# Side-chain substitutions in an antibody Fv modelled against a DsrE family protein

The target is a DsrE family protein from Lactobacillaceae, possibly a single domain of it: METKILLHVDQLDRIGEMTSNLTNLLNYRANHPDDHLAVIVVLNGDAIMATLTPSFREQVATFLQAPDVAFHACHNSLNSHGINPNQLQSGVEVVEAGVVDLAIQQDRGFRYIKP

The starting Fv, with heavy (H:) and light (L:) chains each numbered sequentially: VH: QVQLQESGPGLVAPSQSLSITCTVSGFSLTRYGVNWVRQPPGKGLEWLGMIWFDGDTSYNSALKSRLSISKDNSKSQVFLKMNSLHTDDTARYYCARRQNNAMDYWGQGTTVTVSS VL: DIVLTQSPASLSASVGETVTITCRASGNVGFLLAWYQQKQGKSPQLLVYYASYLADGVPSRFSGSGSGTQYSLKINSLQPDDFGSYYCQHGQDTPTFGGGTKLEIK

Predicted complex (target, then binder):
């Protein structure tokens, strides 16, 4: 079974649920080795402010050790919060607009989940 | 140390197929996409296609019917196949890592000559 | 499809001069514009991504700017090692390259 998941986070207070959902997805994948699971996390809105926190950076570094996991940050949201893309940790990719990226990834078969 | 290296056939006859292998190191193909780009002698750069971290592919619309890109994550290899070669397909072929909507590391390239 | 037009197609400049290369897009490309340097006989190397951010290891005498449909690469205090071709590139899903600008140092 092949599954593509798109986790959309646009509020700071939902970062904890996103990390919980991603942990559950990776545990599910570990318990079902015949299934292929790919995950993209898209951060925009006020959730973008989490990208500079040490806690988030450590969690993301851990998640990115797993295969088929990607993190996307909205450039427009970074600009709105005065965050230079060069401040983001390695492995977080910047996209021009988060909502457009959500549409593009859904066209690629990623199923939308908002934690 | 991020590295990419292309390996191809050198000389290929028209109407035949081209196969090029990109071997990567210093990063995982499950985390980064890889682009294919070619450059005919004395000409500019032409994007051919890419394979995303999740194995999905995107292609140059003008060449899509002749191209196939695949990978083997465990061998750290990306494969380019091009069918129905013309002499116009003579070029240096590069693979390059996708990062920040750009191509941050490139292989040395391999020259393919299509000639009868 | 967006077409990238670079100008000039070629130029000559002396060591120590400042040069500017332009990339004009047929439509708005946002910030998704990159610049590459290709020295004679070598692979391209990324200089600038997102219009204005320098890639790791690129000297600060290189700078990118622009928005909408007009983008520029500026090289201050030109060095002999800057000889080669320069390409702009746009696109998230289907990258396209400009036609190139050849820089000769004299």
């Amino acid at each position: 079974m092949e599954t593509k998941i798109l986790l959309h986070v646009d509020q700071l207070d939902r970062i904890g649920e996103m990390t919980s959902n991603l942990t559950n997805l990776l545990n599910y994948r570990a318990n079902h080795p015949d299934d292929h699971l790919a995950v993209i996390v898209v951060l925009n809105g006020d959730a973008i402010m989490a990208t500079l926190t040490p806690s988030f950076r450590e969690q993301v570094a851990t998640f990115l050790q797993a295969p088929d996991v990607a993190f996307h940050a909205c450039h427009n949201s970074l600009n709105s919060h005065g965050i230079n893309p060069n401040q983001l940790q390695s492995g977080v990719e910047v996209v021009e607009a988060g909502v457009v990226d959500l549409a593009i990834q859904q066209d690629r078969g990623f199923r939308y989940i908002k934690p | 140390q991020v590295q990419l290296q292309e390996s191809g056939p050198g000389l290929v006859a028209p109407s035949q197929s081209l196969s090029i292998t990109c071997t990567v190191s210093g990063f995982s193909l499950t985390r980064y996409g890889v682009n294919w780009v070619r450059q005919p002698p004395g000409k500019g750069l032409e994007w051919l296609g890419m394979i995303w971290f999740d194995g999905d592919t995107s292609y140059n619309s003008a060449l899509k019917s002749r191209l196939s890109i695949s990978k083997d994550n465990s061998k750290s290899q990306v494969f380019l196949k091009m069918n129905s070669l013309h002499t116009d397909d003579t070029a240096r072929y590069y693979c390059a890592r996708r990062q920040n909507n750009a191509m941050d590391y490139w292989g040395q390239g391999t020259t393919v000559t299509v000639s009868s | 499809d967006i077409v990238l037009t670079q100008s000039p197609a070629s130029l000559s400049a002396s060591v120590g001069e400042t040069v500017t290369i332009t990339c004009r897009a047929s439509g708005n490309v946002g910030f998704l514009l990159a610049w590459y340097q290709q020295k004679q006989g070598k692979s391209p190397q990324l200089l600038v991504y997102y219009a204005s951010y320098l890639a790791d290891g690129v000297p600060s005498r290189f700078s990118g700017s622009g928005s909408g449909t007009q983008y520029s690469l500026k090289i201050n205090s030109l060095q002999p090692d800057d000889f080669g071709s320069y390409y702009c590139q746009h696109g998230q899903d289907t990258p396209t390259f400009g036609g190139g600008t050849k820089l000769e140092i004299k």

Every structure here, and every gain, loss or lack of change in binding, is a computational estimate rather than a measurement.

## 1. H:R31L in CDR-H1

The starting Fv serves as the current lead. Its H:Arg31 lies against Leu64, in a helix of the target, and forms a hydrogen bond to that residue's backbone. The first design replaces the arginine with leucine.

Predicted binding is weaker, and the substitution is set aside. The model cannot place this variant reliably, so any explanation is tentative. Leucine might seem a natural partner for another leucine, but it is shorter than arginine and its side chain cannot donate a hydrogen bond. Reach or polarity may matter here.

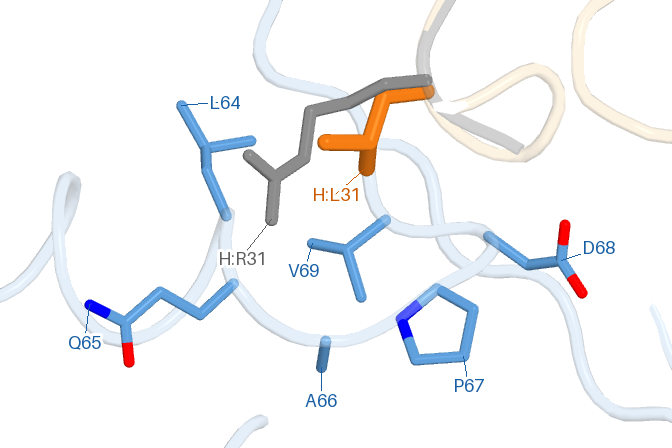
H:R31L near target Leu64, Pro67 and Asp68, with the old side chain in gray, the new one in orange and the target's residues in blue. Each close-up shows one of several predicted models, with close polar atoms joined by dashes; the text follows the consensus of the predictions, so the two can differ.

## 2. L:L32F in CDR-L1

L:Leu32 rests against Glu96, a loop residue of the target. Phenylalanine keeps the position hydrophobic while making it larger and aromatic.

The calculation disfavors this design, and the leucine stays. No dependable binding geometry emerges. One possibility is that the space beside target Glu96 suits a compact side chain and cannot easily take a rigid ring.

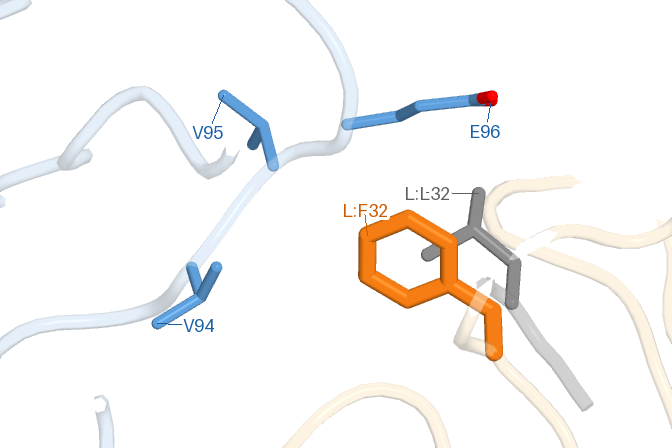
L:L32F beside target Val94, Val95 and Glu96.

## 3. H:R31F in CDR-H1

This design returns to H:Arg31, which touches target Leu64 and hydrogen-bonds to its backbone, and substitutes phenylalanine.

H:R31F is predicted to weaken binding and is not kept. Its contacts are uncertain because the complex is not modelled with confidence. An aliphatic and an aromatic replacement have now both fallen short, which suggests that hydrophobic surface alone does not stand in for arginine's long, flexible chain and charged tip.

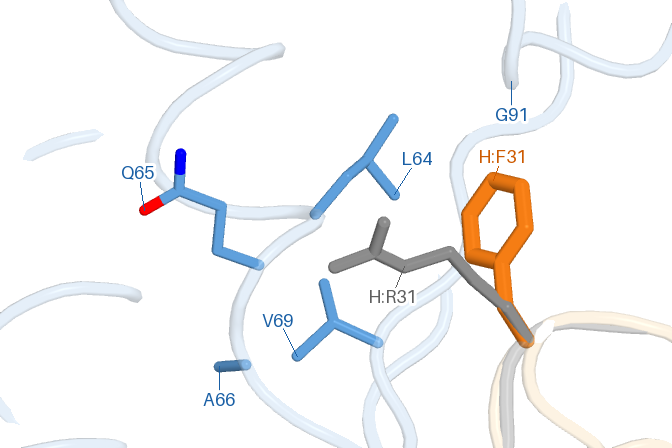
H:R31F with target Leu64, Gln65, Ala66, Val69 and Gly91.

## 4. H:D56E in CDR-H2

H:Asp56 forms a salt bridge with Arg108, on a target helix. Glutamate carries the same charge on a side chain one methylene longer.

The variant is expected to be a weaker binder, so the current lead stands. Its position on the target is unresolved, and we cannot tell whether the salt bridge survives. Target Arg108 also engages H:Trp52 and H:Asp54, and in such a crowded arrangement a longer acid may put its charge in a less useful place.

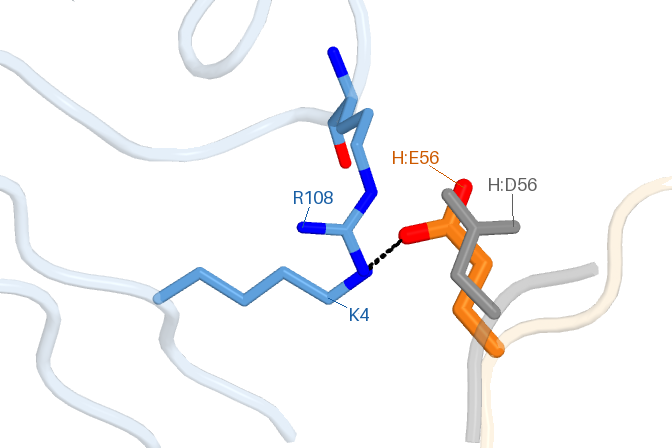
H:D56E near target Lys4 and Arg108.

## 5. H:Y32R in CDR-H1

H:Tyr32 makes no consistent contact with the target. The substitution exchanges its aromatic ring for the long, positively charged side chain of arginine.

Predicted binding is essentially unchanged, and the tyrosine is retained. The model gives no trustworthy placement for the variant, so no new interaction can be claimed. The result is consistent with a position that contributes little to the interface in either form.

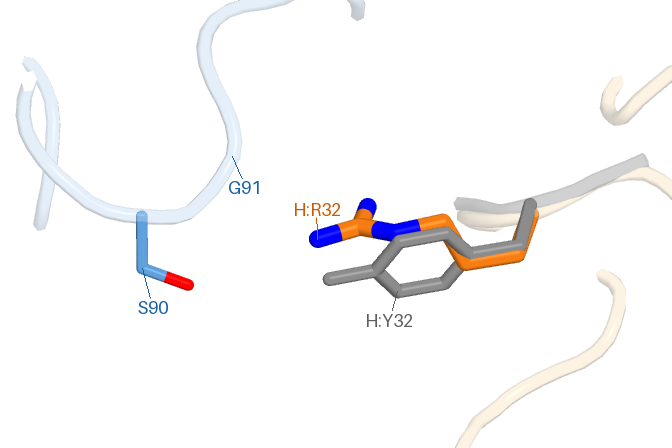
H:Y32R near target Ser90 and Gly91.

## 6. H:F53L in CDR-H2

The ring of H:Phe53 sits against the target's strand residues Ile40 and Ala70 and its loop residue Asp68. Leucine is also hydrophobic, but smaller and branched.

This substitution is computed to be unfavorable and is dropped. With the bound arrangement in doubt, the best clue is the original residue. A broad, flat ring can span this largely nonpolar patch, and leucine probably covers it less completely.

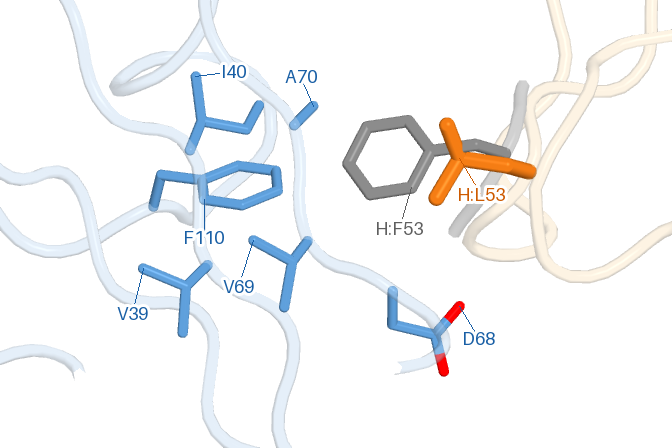
H:F53L among target residues including Ile40, Asp68, Val69 and Ala70.

## 7. H:N101H in CDR-H3

H:Asn101 hydrogen-bonds to the backbone of Val94, in a strand of the target. Histidine replaces its amide with an imidazole ring, which can also donate and accept hydrogen bonds.

Predicted binding is much stronger, and this design becomes the current lead. H:His101 keeps the bond to the Val94 backbone and also engages target Glu93, lying against it and hydrogen-bonding to it through both side chain and backbone. Elsewhere, H:Phe53 gains contact with target Val69, while H:Arg31 loses its hydrogen bond and its packing with Leu64.

The likely advantage is that histidine preserves the polar role of asparagine while adding a ring surface and a partner for the neighboring acid. The gain comes despite the losses at H:Arg31, so that residue's hydrogen bond appears dispensable in this setting.

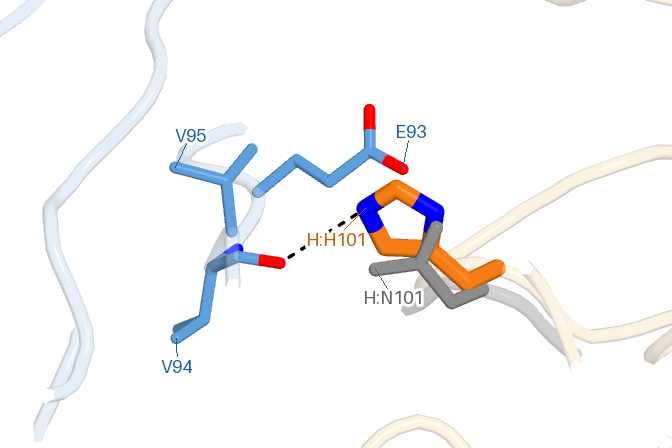
H:N101H alongside target Glu93, Val94 and Val95.

## 8. L:D93E in CDR-L3

In the current lead, L:Asp93 only grazes Ile104, on a target helix. Glutamate lengthens the side chain without altering its charge.

The calculation favors L:D93E, which joins H:N101H in the current lead. L:Glu93 now rests against Ile104. L:Gln92 also gains a hydrogen bond to target Glu96, although H:His101 loses its backbone hydrogen bond to target Glu93. The extra methylene plausibly offers the isoleucine more nonpolar surface and lets the charge sit farther from it.

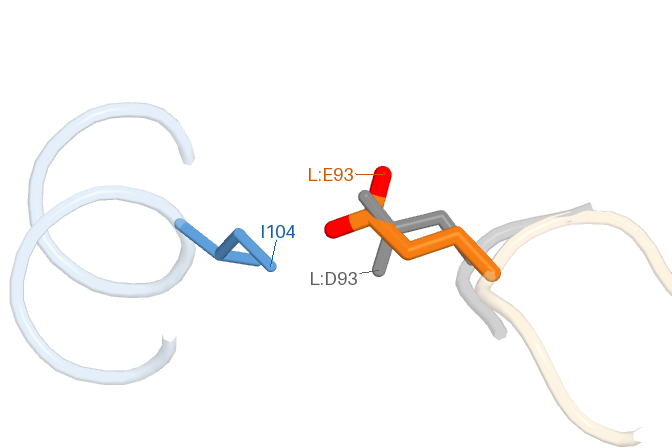
L:D93E next to target Ile104.

## 9. L:E93V in CDR-L3

The newly introduced L:Glu93, in contact with target Ile104, is now changed to valine, which is short, branched and uncharged.

This design is expected to be a stronger binder and takes over as the current lead, with H:N101H still in place. L:Val93 makes only slight contact with Ile104, less than glutamate did, so the contacts do not explain the gain. One inference fits all three residues: a carboxylate close to this hydrophobic side chain may be costly, with glutamate easing the cost and valine removing it.

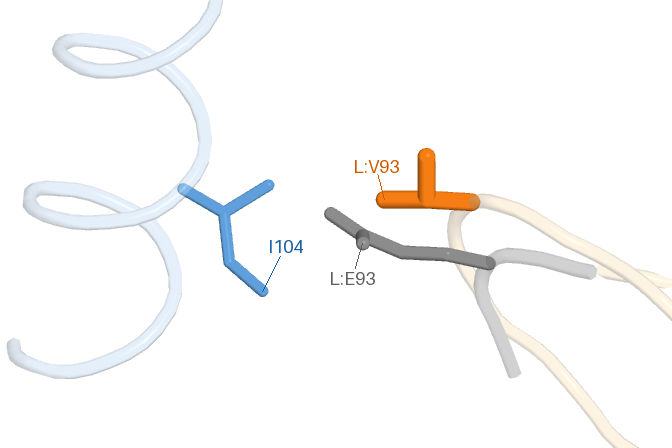
L:E93V next to target Ile104.

## 10. L:Q92I in CDR-L3

L:Gln92 forms a hydrogen bond with Asp101, a helical residue of the target near Ile104. Isoleucine replaces its polar amide with a branched hydrocarbon.

Predicted binding is much weaker, and glutamine is kept. L:Ile92 settles against Ile104, but the bond to Asp101 is gone. The new hydrophobic contact apparently does not compensate for depriving the acid of its partner. Adjacent positions in one loop can therefore call for quite different chemistry.

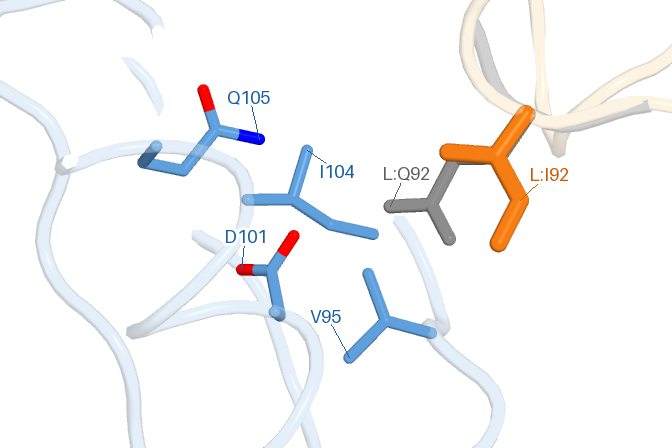
L:Q92I with target Val95, Asp101, Ile104 and Gln105.

## 11. L:G30K in CDR-L1

L:Gly30 just brushes target Glu96. Lysine adds a long, positively charged side chain where there was none.

The substitution is strongly disfavored by the calculation and is not carried forward. L:Lys30 lies against Glu96, but no salt bridge appears, and L:Tyr53 loses contact with target Asn86. Opposite charges being close does not guarantee a useful pairing. The added bulk may shift the light chain, or the loop may rely on a backbone shape that glycine adopts more easily.

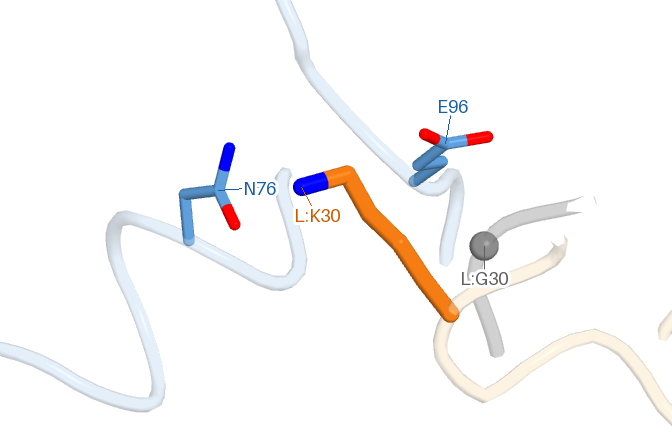
L:G30K near target Asn76 and Glu96.

## 12. H:F53L in CDR-H2

The substitution from design 6 is now made in a lead containing H:His101 and L:Val93. Here too, H:Phe53 contacts target Ile40, Asp68 and Ala70.

This time the change is computed to be highly unfavorable, and phenylalanine remains. Once more the model finds no convincing arrangement for the leucine variant. Seeing the same direction in two backgrounds supports the idea that this patch needs the size or flatness of the ring.

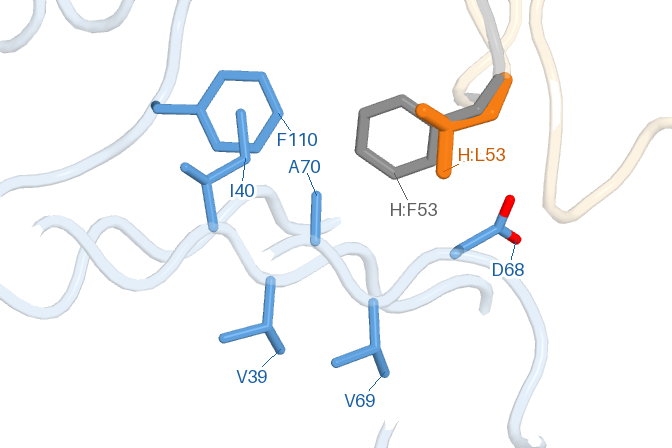
H:F53L with target Val39, Ile40, Asp68, Val69, Ala70 and Phe110.

## 13. L:Y50V in CDR-L2

L:Tyr50 lies against target Pro85 and Val94 and hydrogen-bonds to the Val94 backbone. Valine has neither the ring nor the hydroxyl.

L:Y50V is predicted to weaken binding, leaving the current lead as it is. L:Val50 touches target His75 instead, and the surrounding contacts rearrange. H:Asn100 now meets Val94 and bonds to its backbone, and H:His101 gains contact with Val95. However, H:His101 no longer lies against target Glu93, L:Phe31 leaves Val94, and L:Tyr53 leaves Asn86.

The heavy chain seems to compensate only in part. Tyrosine probably suits this site because one side chain supplies both packing surface and a hydrogen bond.

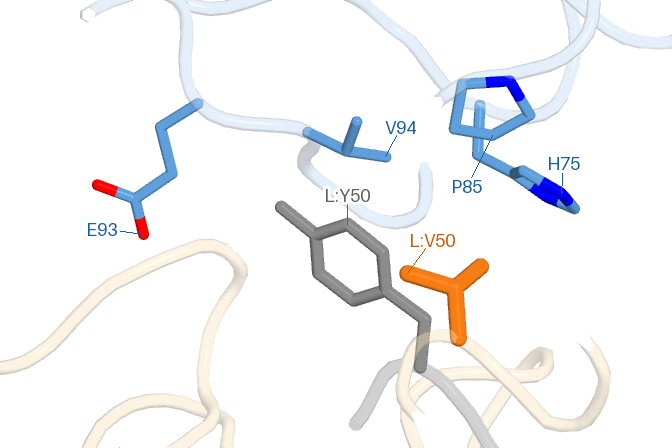
L:Y50V among target His75, Pro85, Glu93 and Val94.

## 14. L:L32K in CDR-L1

In the current lead, L:Leu32 makes only light contact with target Val94 and Glu96. Lysine brings greater length and a positive charge.

The design is expected to be a far weaker binder, and leucine is retained. Its binding geometry is too uncertain to show any pairing with Glu96. Since phenylalanine was also disfavored here, leucine's compact, nonpolar shape may help support the neighboring interface residues, a role its sparse target contacts would not reveal.

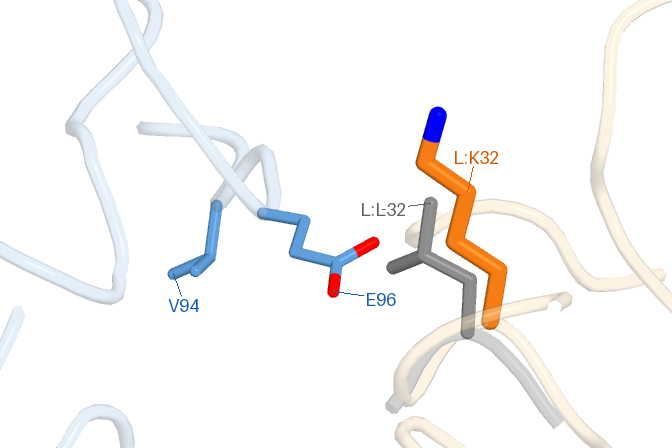
L:L32K near target Val94 and Glu96.

## 15. L:F31A in CDR-L1

L:Phe31 spreads across target His75, Val94, Val95 and Glu96. Alanine trims the side chain to a methyl group.

Predicted binding becomes much weaker, so the phenylalanine stays. L:Ala31 retains only a glancing contact with Glu96. H:Asn100 gains a hydrogen bond to the Val94 backbone, but H:His101 loses its packing with target Glu93 and L:Tyr53 loses Asn86. The ring probably fills the space between the target's helix and strand and helps hold nearby contacts in register.

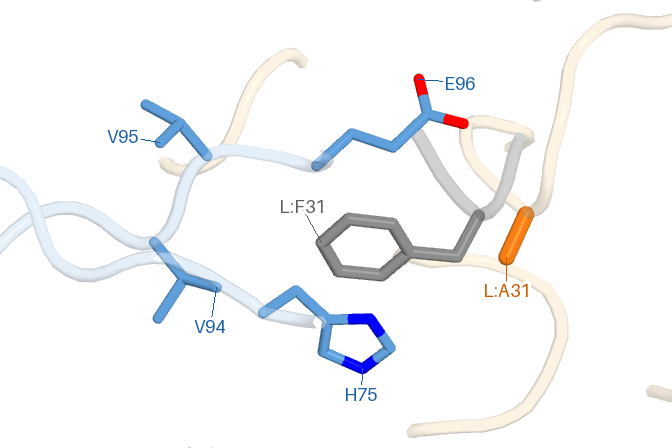
L:F31A with target His75, Val94, Val95 and Glu96.

## The resulting Fv and what the target favors

The best design overall is design 9, which differs from the start by H:N101H and L:D93V. Its predicted binding is much stronger than that of the starting Fv, and its interface is modelled with confidence.

Its sequence is: VH: QVQLQESGPGLVAPSQSLSITCTVSGFSLTRYGVNWVRQPPGKGLEWLGMIWFDGDTSYNSALKSRLSISKDNSKSQVFLKMNSLHTDDTARYYCARRQNHAMDYWGQGTTVTVSS VL: DIVLTQSPASLSASVGETVTITCRASGNVGFLLAWYQQKQGKSPQLLVYYASYLADGVPSRFSGSGSGTQYSLKINSLQPDDFGSYYCQHGQVTPTFGGGTKLEIK

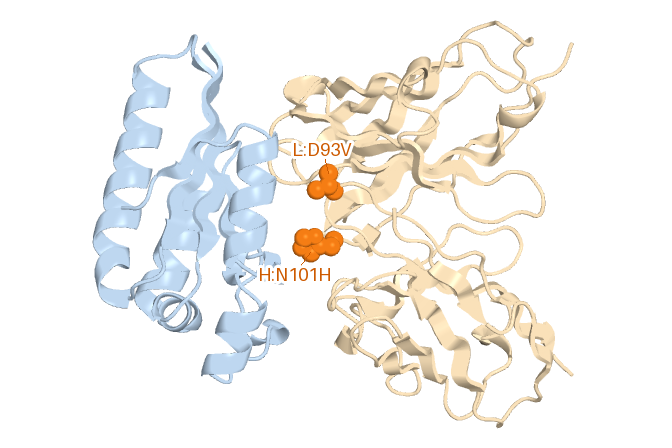
The whole final complex, with the target in pale blue, the binder in pale orange and the side chains that differ from the start as orange spheres.

The predictions favor a binder that engages the target's Glu93 to Glu96 stretch with rings and hydrogen bonds. H:His101 bonds to Glu93 and the Val94 backbone, L:Tyr50 combines packing with a bond to the same backbone, and L:Phe31 covers the surface extending to His75. They also favor the aromatic H:Phe53 over the Ile40 and Ala70 patch.

Target Arg108 appears best served by the short acid H:Asp56, and target Asp101 by a hydrogen-bonding partner such as L:Gln92. Beside target Ile104, the small, uncharged L:Val93 is preferred to either acid. The calculations also support keeping H:Arg31, L:Gly30 and L:Leu32. H:Thr30, H:Trp52, H:Asp54, H:Arg98 and L:Tyr53 all contact the target in the final model, but their preferences are untested.

The changes to avoid, by these predictions, are shrinking the interface aromatics, lengthening H:Asp56, making H:Arg31 or L:Gln92 hydrophobic, and enlarging L:Leu32. Lysine in place of L:Gly30 or L:Leu32 is also strongly disfavored, even with the negative charge of target Glu96 close by.